The target is a substrate-binding protein of a BMP family ABC transporter from Streptomyces. Its site combines an exposed β-strand, whose backbone is available for pairing, with flanking helices and loops that present aromatic, aliphatic and basic side chains.

The target sequence is: MAGVIGVLVWLLGSDPAAARPPRPVSHVDTATRACLLTSTDSDPGVARTWAAMRQLAAGGTSSVVVQRYHLPDEADGATYVNTLVQLRCSTIVSTGAGARAAVATTLAAGHPRGVRFAVVADRPVAGATRVDPGSVSAQALAGLIGRRERP

The starting design is a minibinder of 67 residues: MSEEEISEEDLEEILKFARKDGNKEDLKKFIKSLEKNGPKIEIFIKGKLYKIKSVKLYISELKKLLK

Modelled complex:
């Protein structure tokens, strides 16, 4: 009697559970990295955008990591954008005039390969997708940030 | 909740895919800006928000990319 119960518990995960099927070992390793570059934190569009990005990462796209970076007024905006590219951001969303100008400067110098740019602004930037600050949402960002949910 | 330091393992995982062929001058300037202004960086991963306030760990990991 005891042996049967022990086998079931053992099969059901009494083993320290790293022996599960080799599905993603670390979500960070394979995650889509979407990065928000902000220059003015108090803008309502900033808060709405960051919340939308977190909602997208939480809402069943388990392979999305979102990060928020602040561009100081005195910092070189292109330096920040180029660094985010080096850190493997596949999507860079910018909010605020300083961050928008940084994206514009980077794209004018040449579009980084494999990186999508979005600007949350009333004004377009060549090479970037414009998202309206009044209507930014997780749904609006979903097609821009990552691979769409497969299938 | 208010200030949770990201683990070294999660931070290393986030940074280990950084491109080694990137512009090192841009990375140096970025690091200097973080040292001067504080790292105002938030990372949301697996449903949890981390705020990176300590320059020590984050910048130390970034400097490894300069090598």
């Amino acid at each position: 009697m005891a042996g049967v119960i022990g086998v079931l518990v053992w099969l059901l995960g009494s083993d320290p559970a790293a022996a599960r099927p080799p599905r993603p070992v670390s979500h960070v390793d394979t995650a889509t990295r979407a990065c928000l570059l902000t220059s003015t934190d108090s803008d309502p569009g900033v808060a709405r955008t960051w919340a939308a990005m977190r909602q997208l990462a939480a809402g069943g796209t388990s392979s999305v990591v979102v990060q928020r970076y602040h561009l100081p007024d005195e910092a070189d905006g292109a330096t920040y954008v180029n660094t985010l590219v080096q850190l493997r951001c596949s999507t860079i969303v910018s909010t605020g005039a300083g961050a928008r100008a940084a994206v514009a400067t980077t794209l004018a110098a040449g579009h980084p390969r494999g990186v999508r740019f979005a600007v949350v602004a009333d004004r377009p930037v060549a090479g970037a997708t414009r998202v309206d600050p009044g209507s930014v949402s997780a749904q609006a960002l979903a097609g821009l940030i990552g691979r769409r949910e497969r299938p | 909740m208010s200030e949770e330091e990201i683990s070294e393992e999660d931070l290393e995982e986030i940074l280990k895919f950084a491109r080694k062929d990137g512009n090192k001058e841009d990375l140096k300037k970025f690091i200097k800006s973080l040292e001067k202004n504080g790292p105002k960086i938030e990372i949301f991963i697996k449903g949890k928000l981390y705020k990176i306030k300590s320059v020590k760990l984050y910048i130390s990991e970034l400097k490894k990319l300069l090598k």

All structures and effects on binding described here are computed, not measured, and may be mistaken.

At the start, the binder's first strand pairs with the target's strand through backbone hydrogen bonds to V66, R68 and H70. Its second helix lies against target T79, Y80, N82 and T83, and the preceding loop reaches target Q86, L87 and R88. Each design is made from the best so far, the incumbent, and its changes are carried forward only if it ranks higher.

F17E/L62F ranks lower than the starting design. In the binder's loop, F17 rests against target V28 and D29 and makes a backbone hydrogen bond to R88. Glutamate gives these up to lie against target R33 and R88, with its charge near that of D29. In the binder's third helix, F62 enlarges a marginal contact into packing with target T83 and L87. Repulsion from D29 may outweigh the added packing, but the changes are not separated.

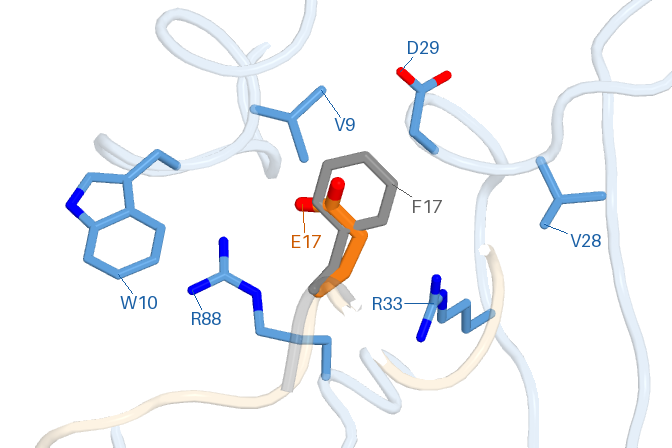
Binder change F17E near target V28, D29, R33 and R88, with the old side chain gray, the new one orange and target residues blue. Here and below, any dashes link polar atoms that lie close in one sampled model; the discussion ignores those that don't recur across predictions.

E13I/E42R ranks about level with the incumbent. Isoleucine in the first helix extends a contact with target V28 to V25. On the strand, arginine loses glutamate's hydrogen bond to target W50 and brings a positive charge near target R68, while keeping the packing and backbone pairing. The effects may be small, or they may cancel.

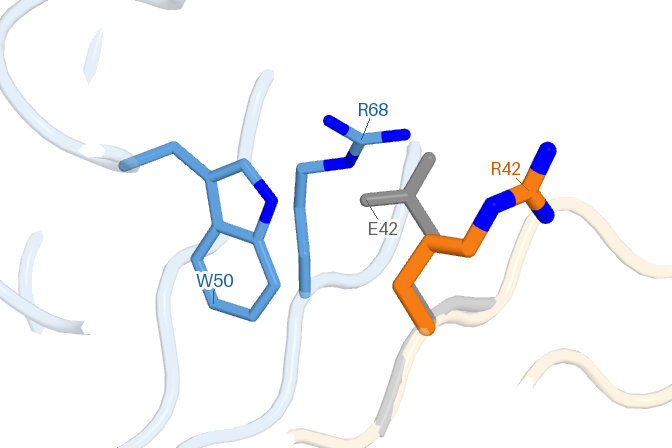
Binder change E42R beside target W50 and R68.

L15F is a better predicted binder and becomes the incumbent. Leucine at this first-helix position only grazes target L87, whereas phenylalanine settles against it. Elsewhere, binder E13 gains a backbone hydrogen bond to target R33, and binder L49 and Y58 meet target W50 and Y69, respectively. The larger ring plausibly fills a hydrophobic space and helps seat the whole binder.

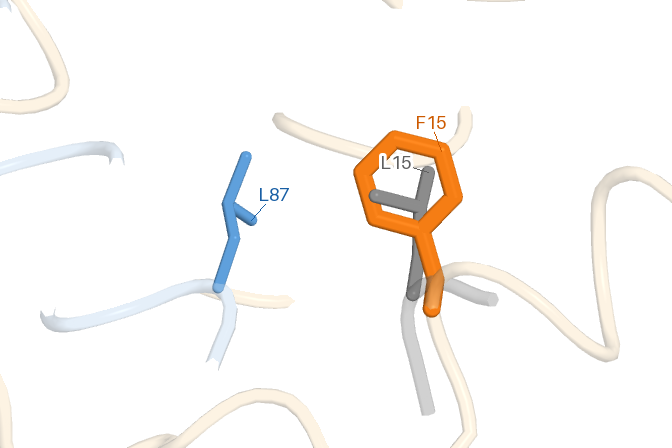
Binder change L15F beside target L87.

F30W/E42L ranks far lower. From the second helix, F30 lies among target Y69, Y80 and T83; tryptophan keeps these neighbors and also reaches L87. Leucine preserves the strand pairing but cannot hydrogen-bond to target W50. The first helix also loses its backbone hydrogen bonds to target R33, although binder K29 gains a salt bridge to target D76. The bulky indole may shift the binder, but either change could contribute.

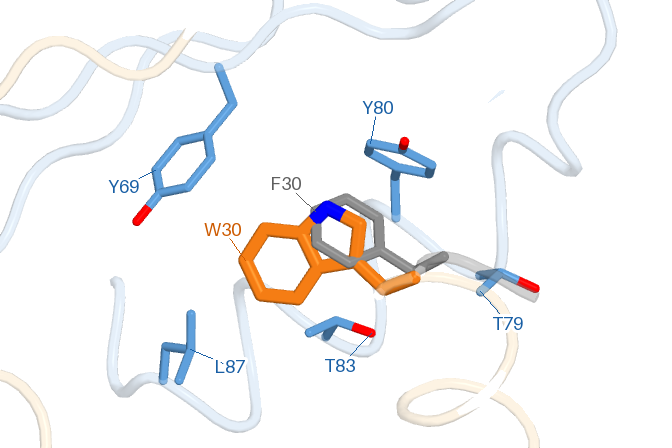
Binder change F30W among target Y69, Y80, T83 and L87.

F17D/E61Q is predicted to stabilize the complex, and both changes are kept. In the incumbent, F17 lies against target A31 and R33. Aspartate forms a salt bridge with R33, touches target R88 and makes a backbone hydrogen bond to it. Position 61, in the third helix, has no lasting target contact either way. Charge pairing is the likely explanation, though it is not isolated. The earlier glutamate makes no such bridge, but it differs in both reach and surrounding sequence.

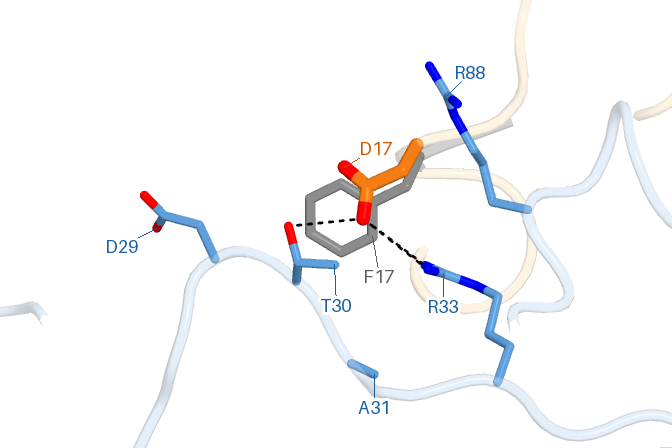
Binder change F17D near target D29, A31, R33 and R88.

M1Q/K67Q ranks higher and takes over as incumbent. Neither end of the binder holds a contact with the target, before or after. Binder K40 recovers its backbone hydrogen bond with target H70, while binder D17 loses its packing against target R88. These distant shifts do not clearly explain the gain.

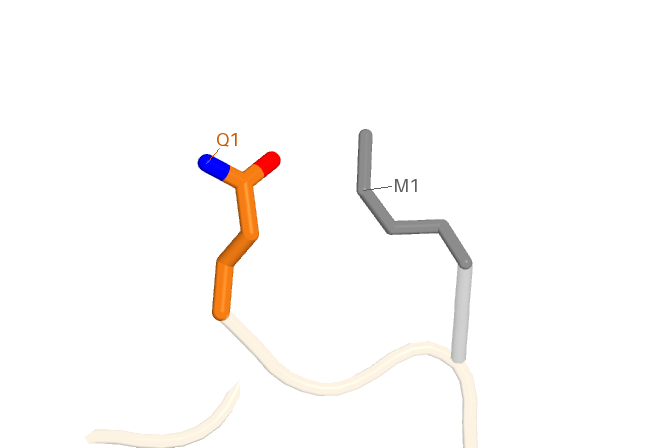
Binder change M1Q, with the old binder laid onto the new pose and no target residue near enough to draw.

With E13F/L62M, predicted binding is essentially unchanged. Phenylalanine adds contact with target A31 and retains the hydrogen bond to target R33, which uses the backbone. Methionine only brushes target T83 and L87, whereas leucine sits against L87. A gain on the first helix may offset looser packing on the third.

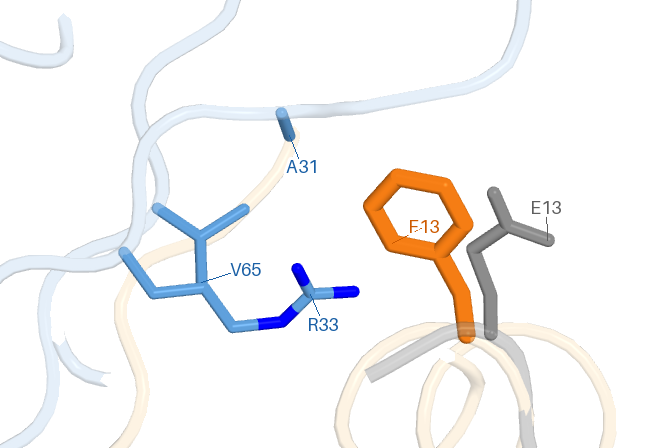
Binder change E13F near target A31, R33 and V65.

K40E leaves the ranking much as it was. Just before the binder's first strand, either residue lies against target H70 and pairs with its backbone. A salt bridge appears between binder E42 and target R68 without evident benefit. The charge reversal is probably tolerated because neither contact at position 40 depends on charge.

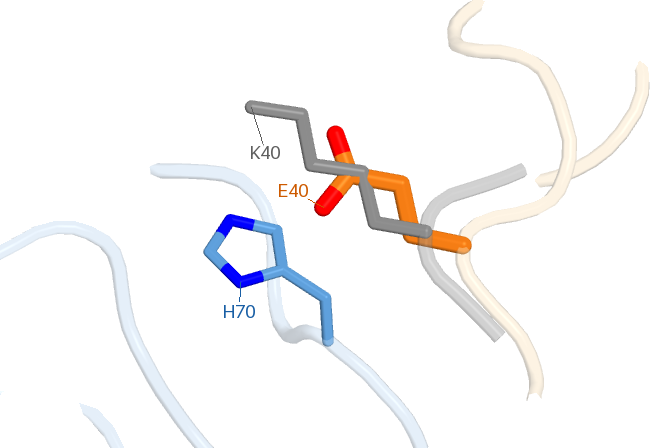
Binder change K40E beside target H70.

L27T/F44W is, by the model, about as likely to bind as the incumbent. In the second helix, threonine replaces glancing contacts with target T83 and Q86 by a hydrogen bond to Q86. On the strand, tryptophan covers the same target patch as phenylalanine: R54, A57, A58 and V66. The larger ring finds no new partner, and binder L62 slips from target L87.

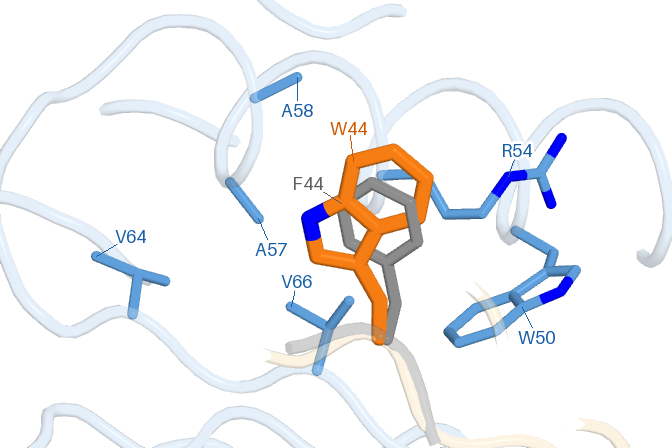
Binder change F44W over target R54, A57, A58 and V66.

E42R alone neither raises nor lowers the rank appreciably. Again the hydrogen bond to target W50 disappears and a like charge approaches target R68, while packing against both and backbone pairing with R68 survive. That side-chain hydrogen bond therefore appears dispensable, at least when a long, polar residue takes glutamate's place.

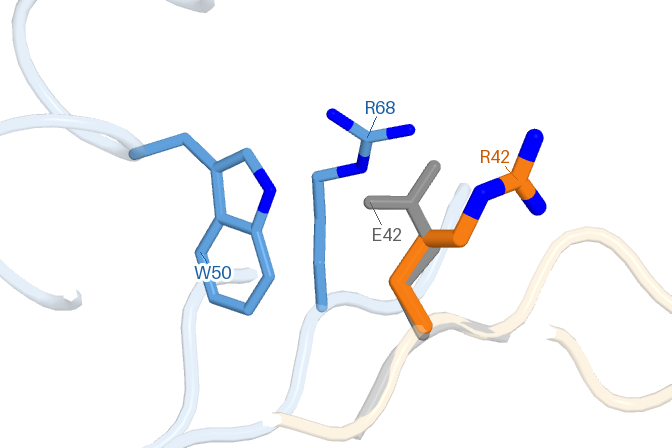
Binder change E42R with target W50 and R68.

G22E/F30W is a poorer predicted binder. In the loop, glutamate turns glycine's faint contact with target Q86 into a backbone hydrogen bond, and tryptophan again adds target L87 to its neighbors. Both designs containing W30 fall despite its wider reach, which suggests crowding, although losing a flexible glycine could also strain the loop.

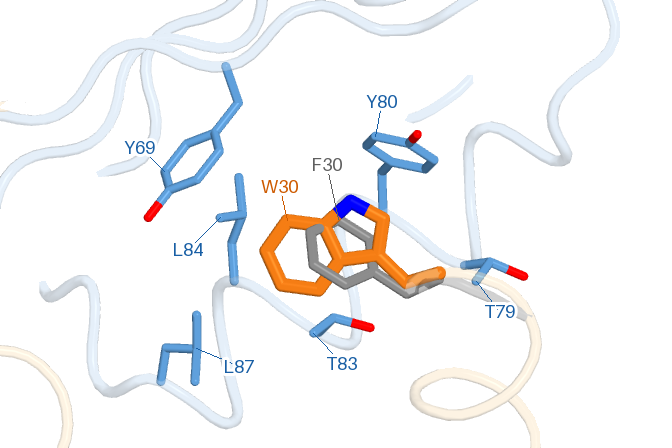
Binder change F30W among target Y69, Y80, T83, L84 and L87.

E12K/K40E ranks alongside the incumbent. Position 12, in the first helix, holds no contact with the target whichever charge it carries. E40 keeps the packing and backbone bond with target H70, and the salt bridge between binder E42 and target R68 reappears, once more without a clear reward.

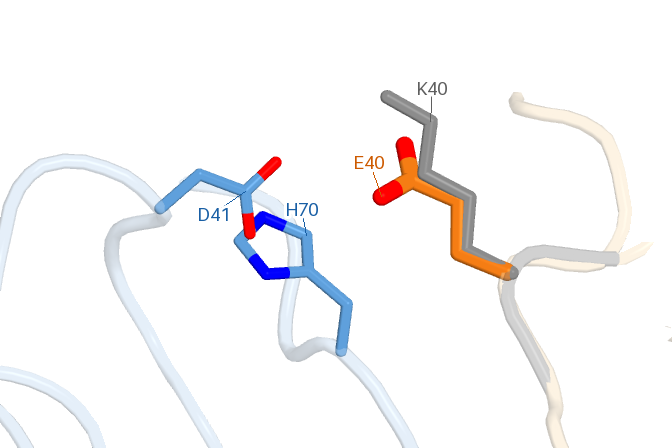
Binder change K40E near target D41 and H70, with the old binder laid onto the new pose.

D26S/L27H is predicted to destabilize the complex. From the second helix, D26 lies against target T79 and N82 and hydrogen-bonds to both; the shorter serine retains only the bond to N82. Histidine meets target Q86 more fully than leucine does, but binder R19 loses a hydrogen bond to that residue. A thinner polar network along this target helix is a plausible cause, with either change possibly responsible.

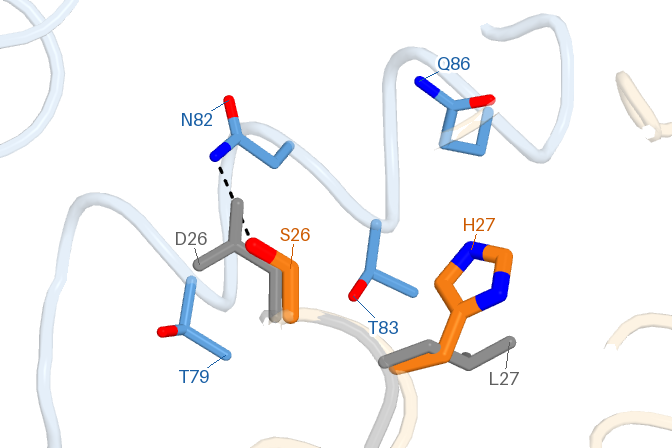
Binder changes D26S/L27H along target T79, N82, T83 and Q86.

For N37Y/K40E, the model finds little difference from the incumbent. In the second helix, tyrosine keeps asparagine's contact with target P72 and extends to E74, while E40 pairs with target H70 as before. Laying a ring against an acidic side chain may add little useful burial.

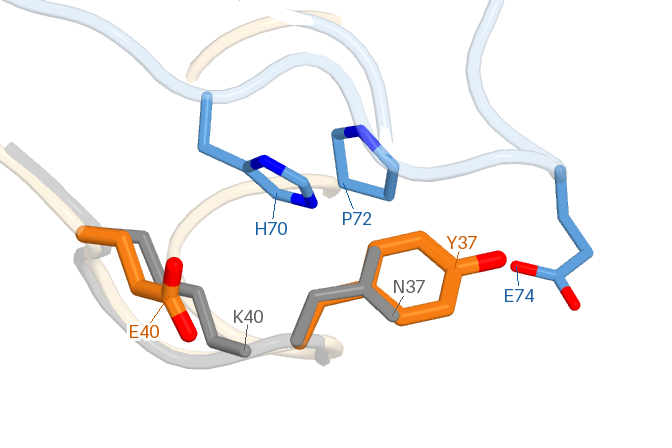
Binder changes N37Y/K40E near target H70, P72 and E74.

F44Y/Y58F is a comparable predicted binder. Tyrosine at 44 covers target R54, A57, A58 and V66 just as phenylalanine does, so this patch seems to accept any of the three large aromatic side chains. In the third helix, F58 still lies against target Y69 but lacks the hydroxyl to hydrogen-bond with it, apparently at little cost.

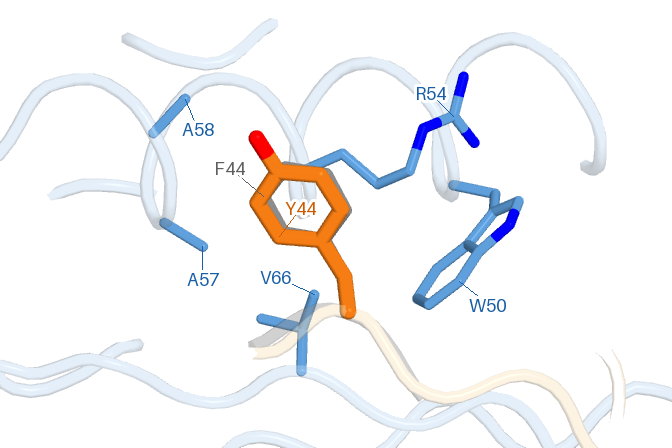
Binder change F44Y over target R54, A57, A58 and V66.

I41T/Y58F is far less likely to bind, by the model. On the first strand, threonine touches target Y69 as isoleucine does, and F58 again forgoes its hydrogen bond to that ring. The interface also loosens elsewhere: binder D17 and L49 lose packing against target R33 and W50, respectively, and binder K40 loses its backbone bond to target H70. Since Y58F is tolerated in the preceding design, suspicion falls on I41T, alone or in combination. A smaller, polar side chain probably makes a poor partner for the aromatic ring.

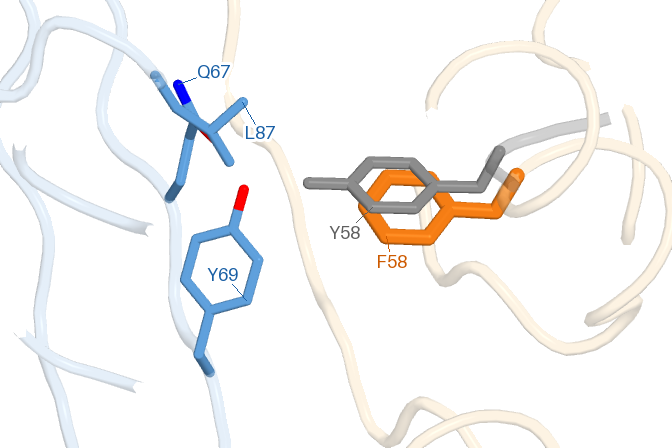
Binder change Y58F near target Q67, Y69 and L87.

L34I/Y58F holds roughly the same rank as the incumbent. Leucine and isoleucine at this second-helix position both merely skim target Y80, and F58 keeps its packing against target Y69 without the hydrogen bond. This second neutral result with Y58F strengthens the inference that threonine at 41 drives the preceding fall.

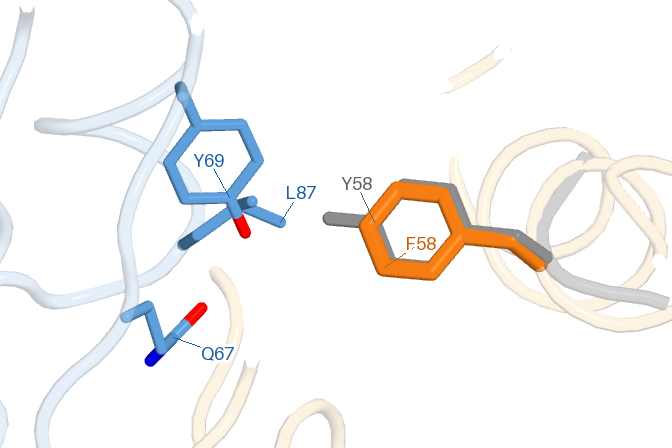
Binder change Y58F beside target Q67, Y69 and L87.

F30I/E42Q leaves the predicted stability of the complex about where it stands. Isoleucine keeps contact with target Y80 and T83 but no longer reaches Y69. Glutamine reproduces glutamate's contacts, including the hydrogen bond to target W50, without the charge. Position 30 thus seems to tolerate a smaller hydrophobic residue more readily than a larger one.

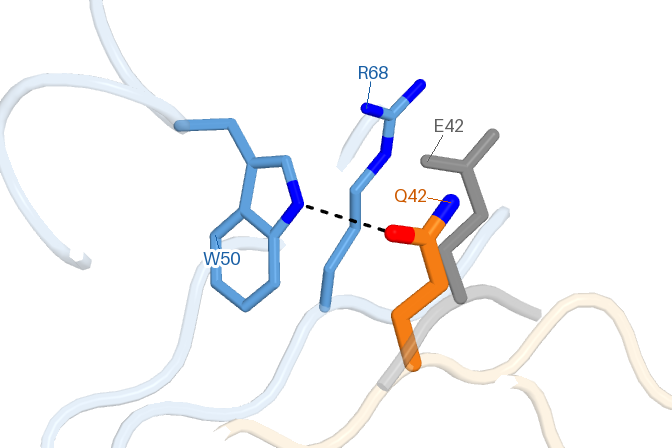
Binder change E42Q beside target W50 and R68.

The best design overall carries M1Q/L15F/F17D/E61Q/K67Q. It ranks far higher than the starting design, and its interface is predicted with confidence.

Its sequence is: QSEEEISEEDLEEIFKDARKDGNKEDLKKFIKSLEKNGPKIEIFIKGKLYKIKSVKLYISQLKKLLQ

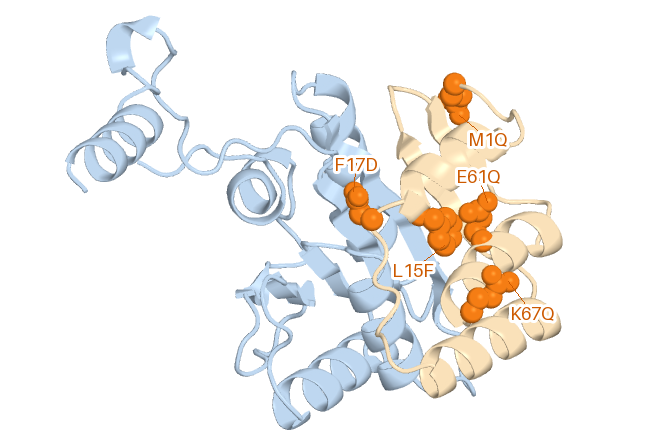
The whole final complex, with the target pale blue, the binder pale orange and the side chains that differ from the start as orange spheres.

Against this target, the predictions favor a binder that pairs its backbone at positions 40, 42 and 44 with target H70, R68 and V66. Along that stretch they favor a hydrophobic residue such as isoleucine at 41, against target Y69, and accept phenylalanine, tyrosine or tryptophan at 44. Position 40 takes either charge, and 42 takes a long, polar side chain, whether acidic, neutral or basic.

Beside the strand, the predictions favor phenylalanine at binder position 15 against target L87, and phenylalanine or isoleucine at 30 against target Y80 and T83. Two aspartates supply polar anchors: binder D17 pairs with target R33, and binder D26 hydrogen-bonds to target T79 and N82. Glutamines at the two ends are also favored, for no reason evident in the contacts.

The clearest things to avoid are tryptophan at binder position 30 and threonine at 41. F17E/L62F and D26S/L27H are also disfavored, and E42L and G22E remain suspect, with blame uncertain because all these changes come in pairs. Extra contact at binder positions 13 and 37 brings no evident predicted gain: the model appears to reward a side chain that fits its surroundings more than one that simply touches more of the target.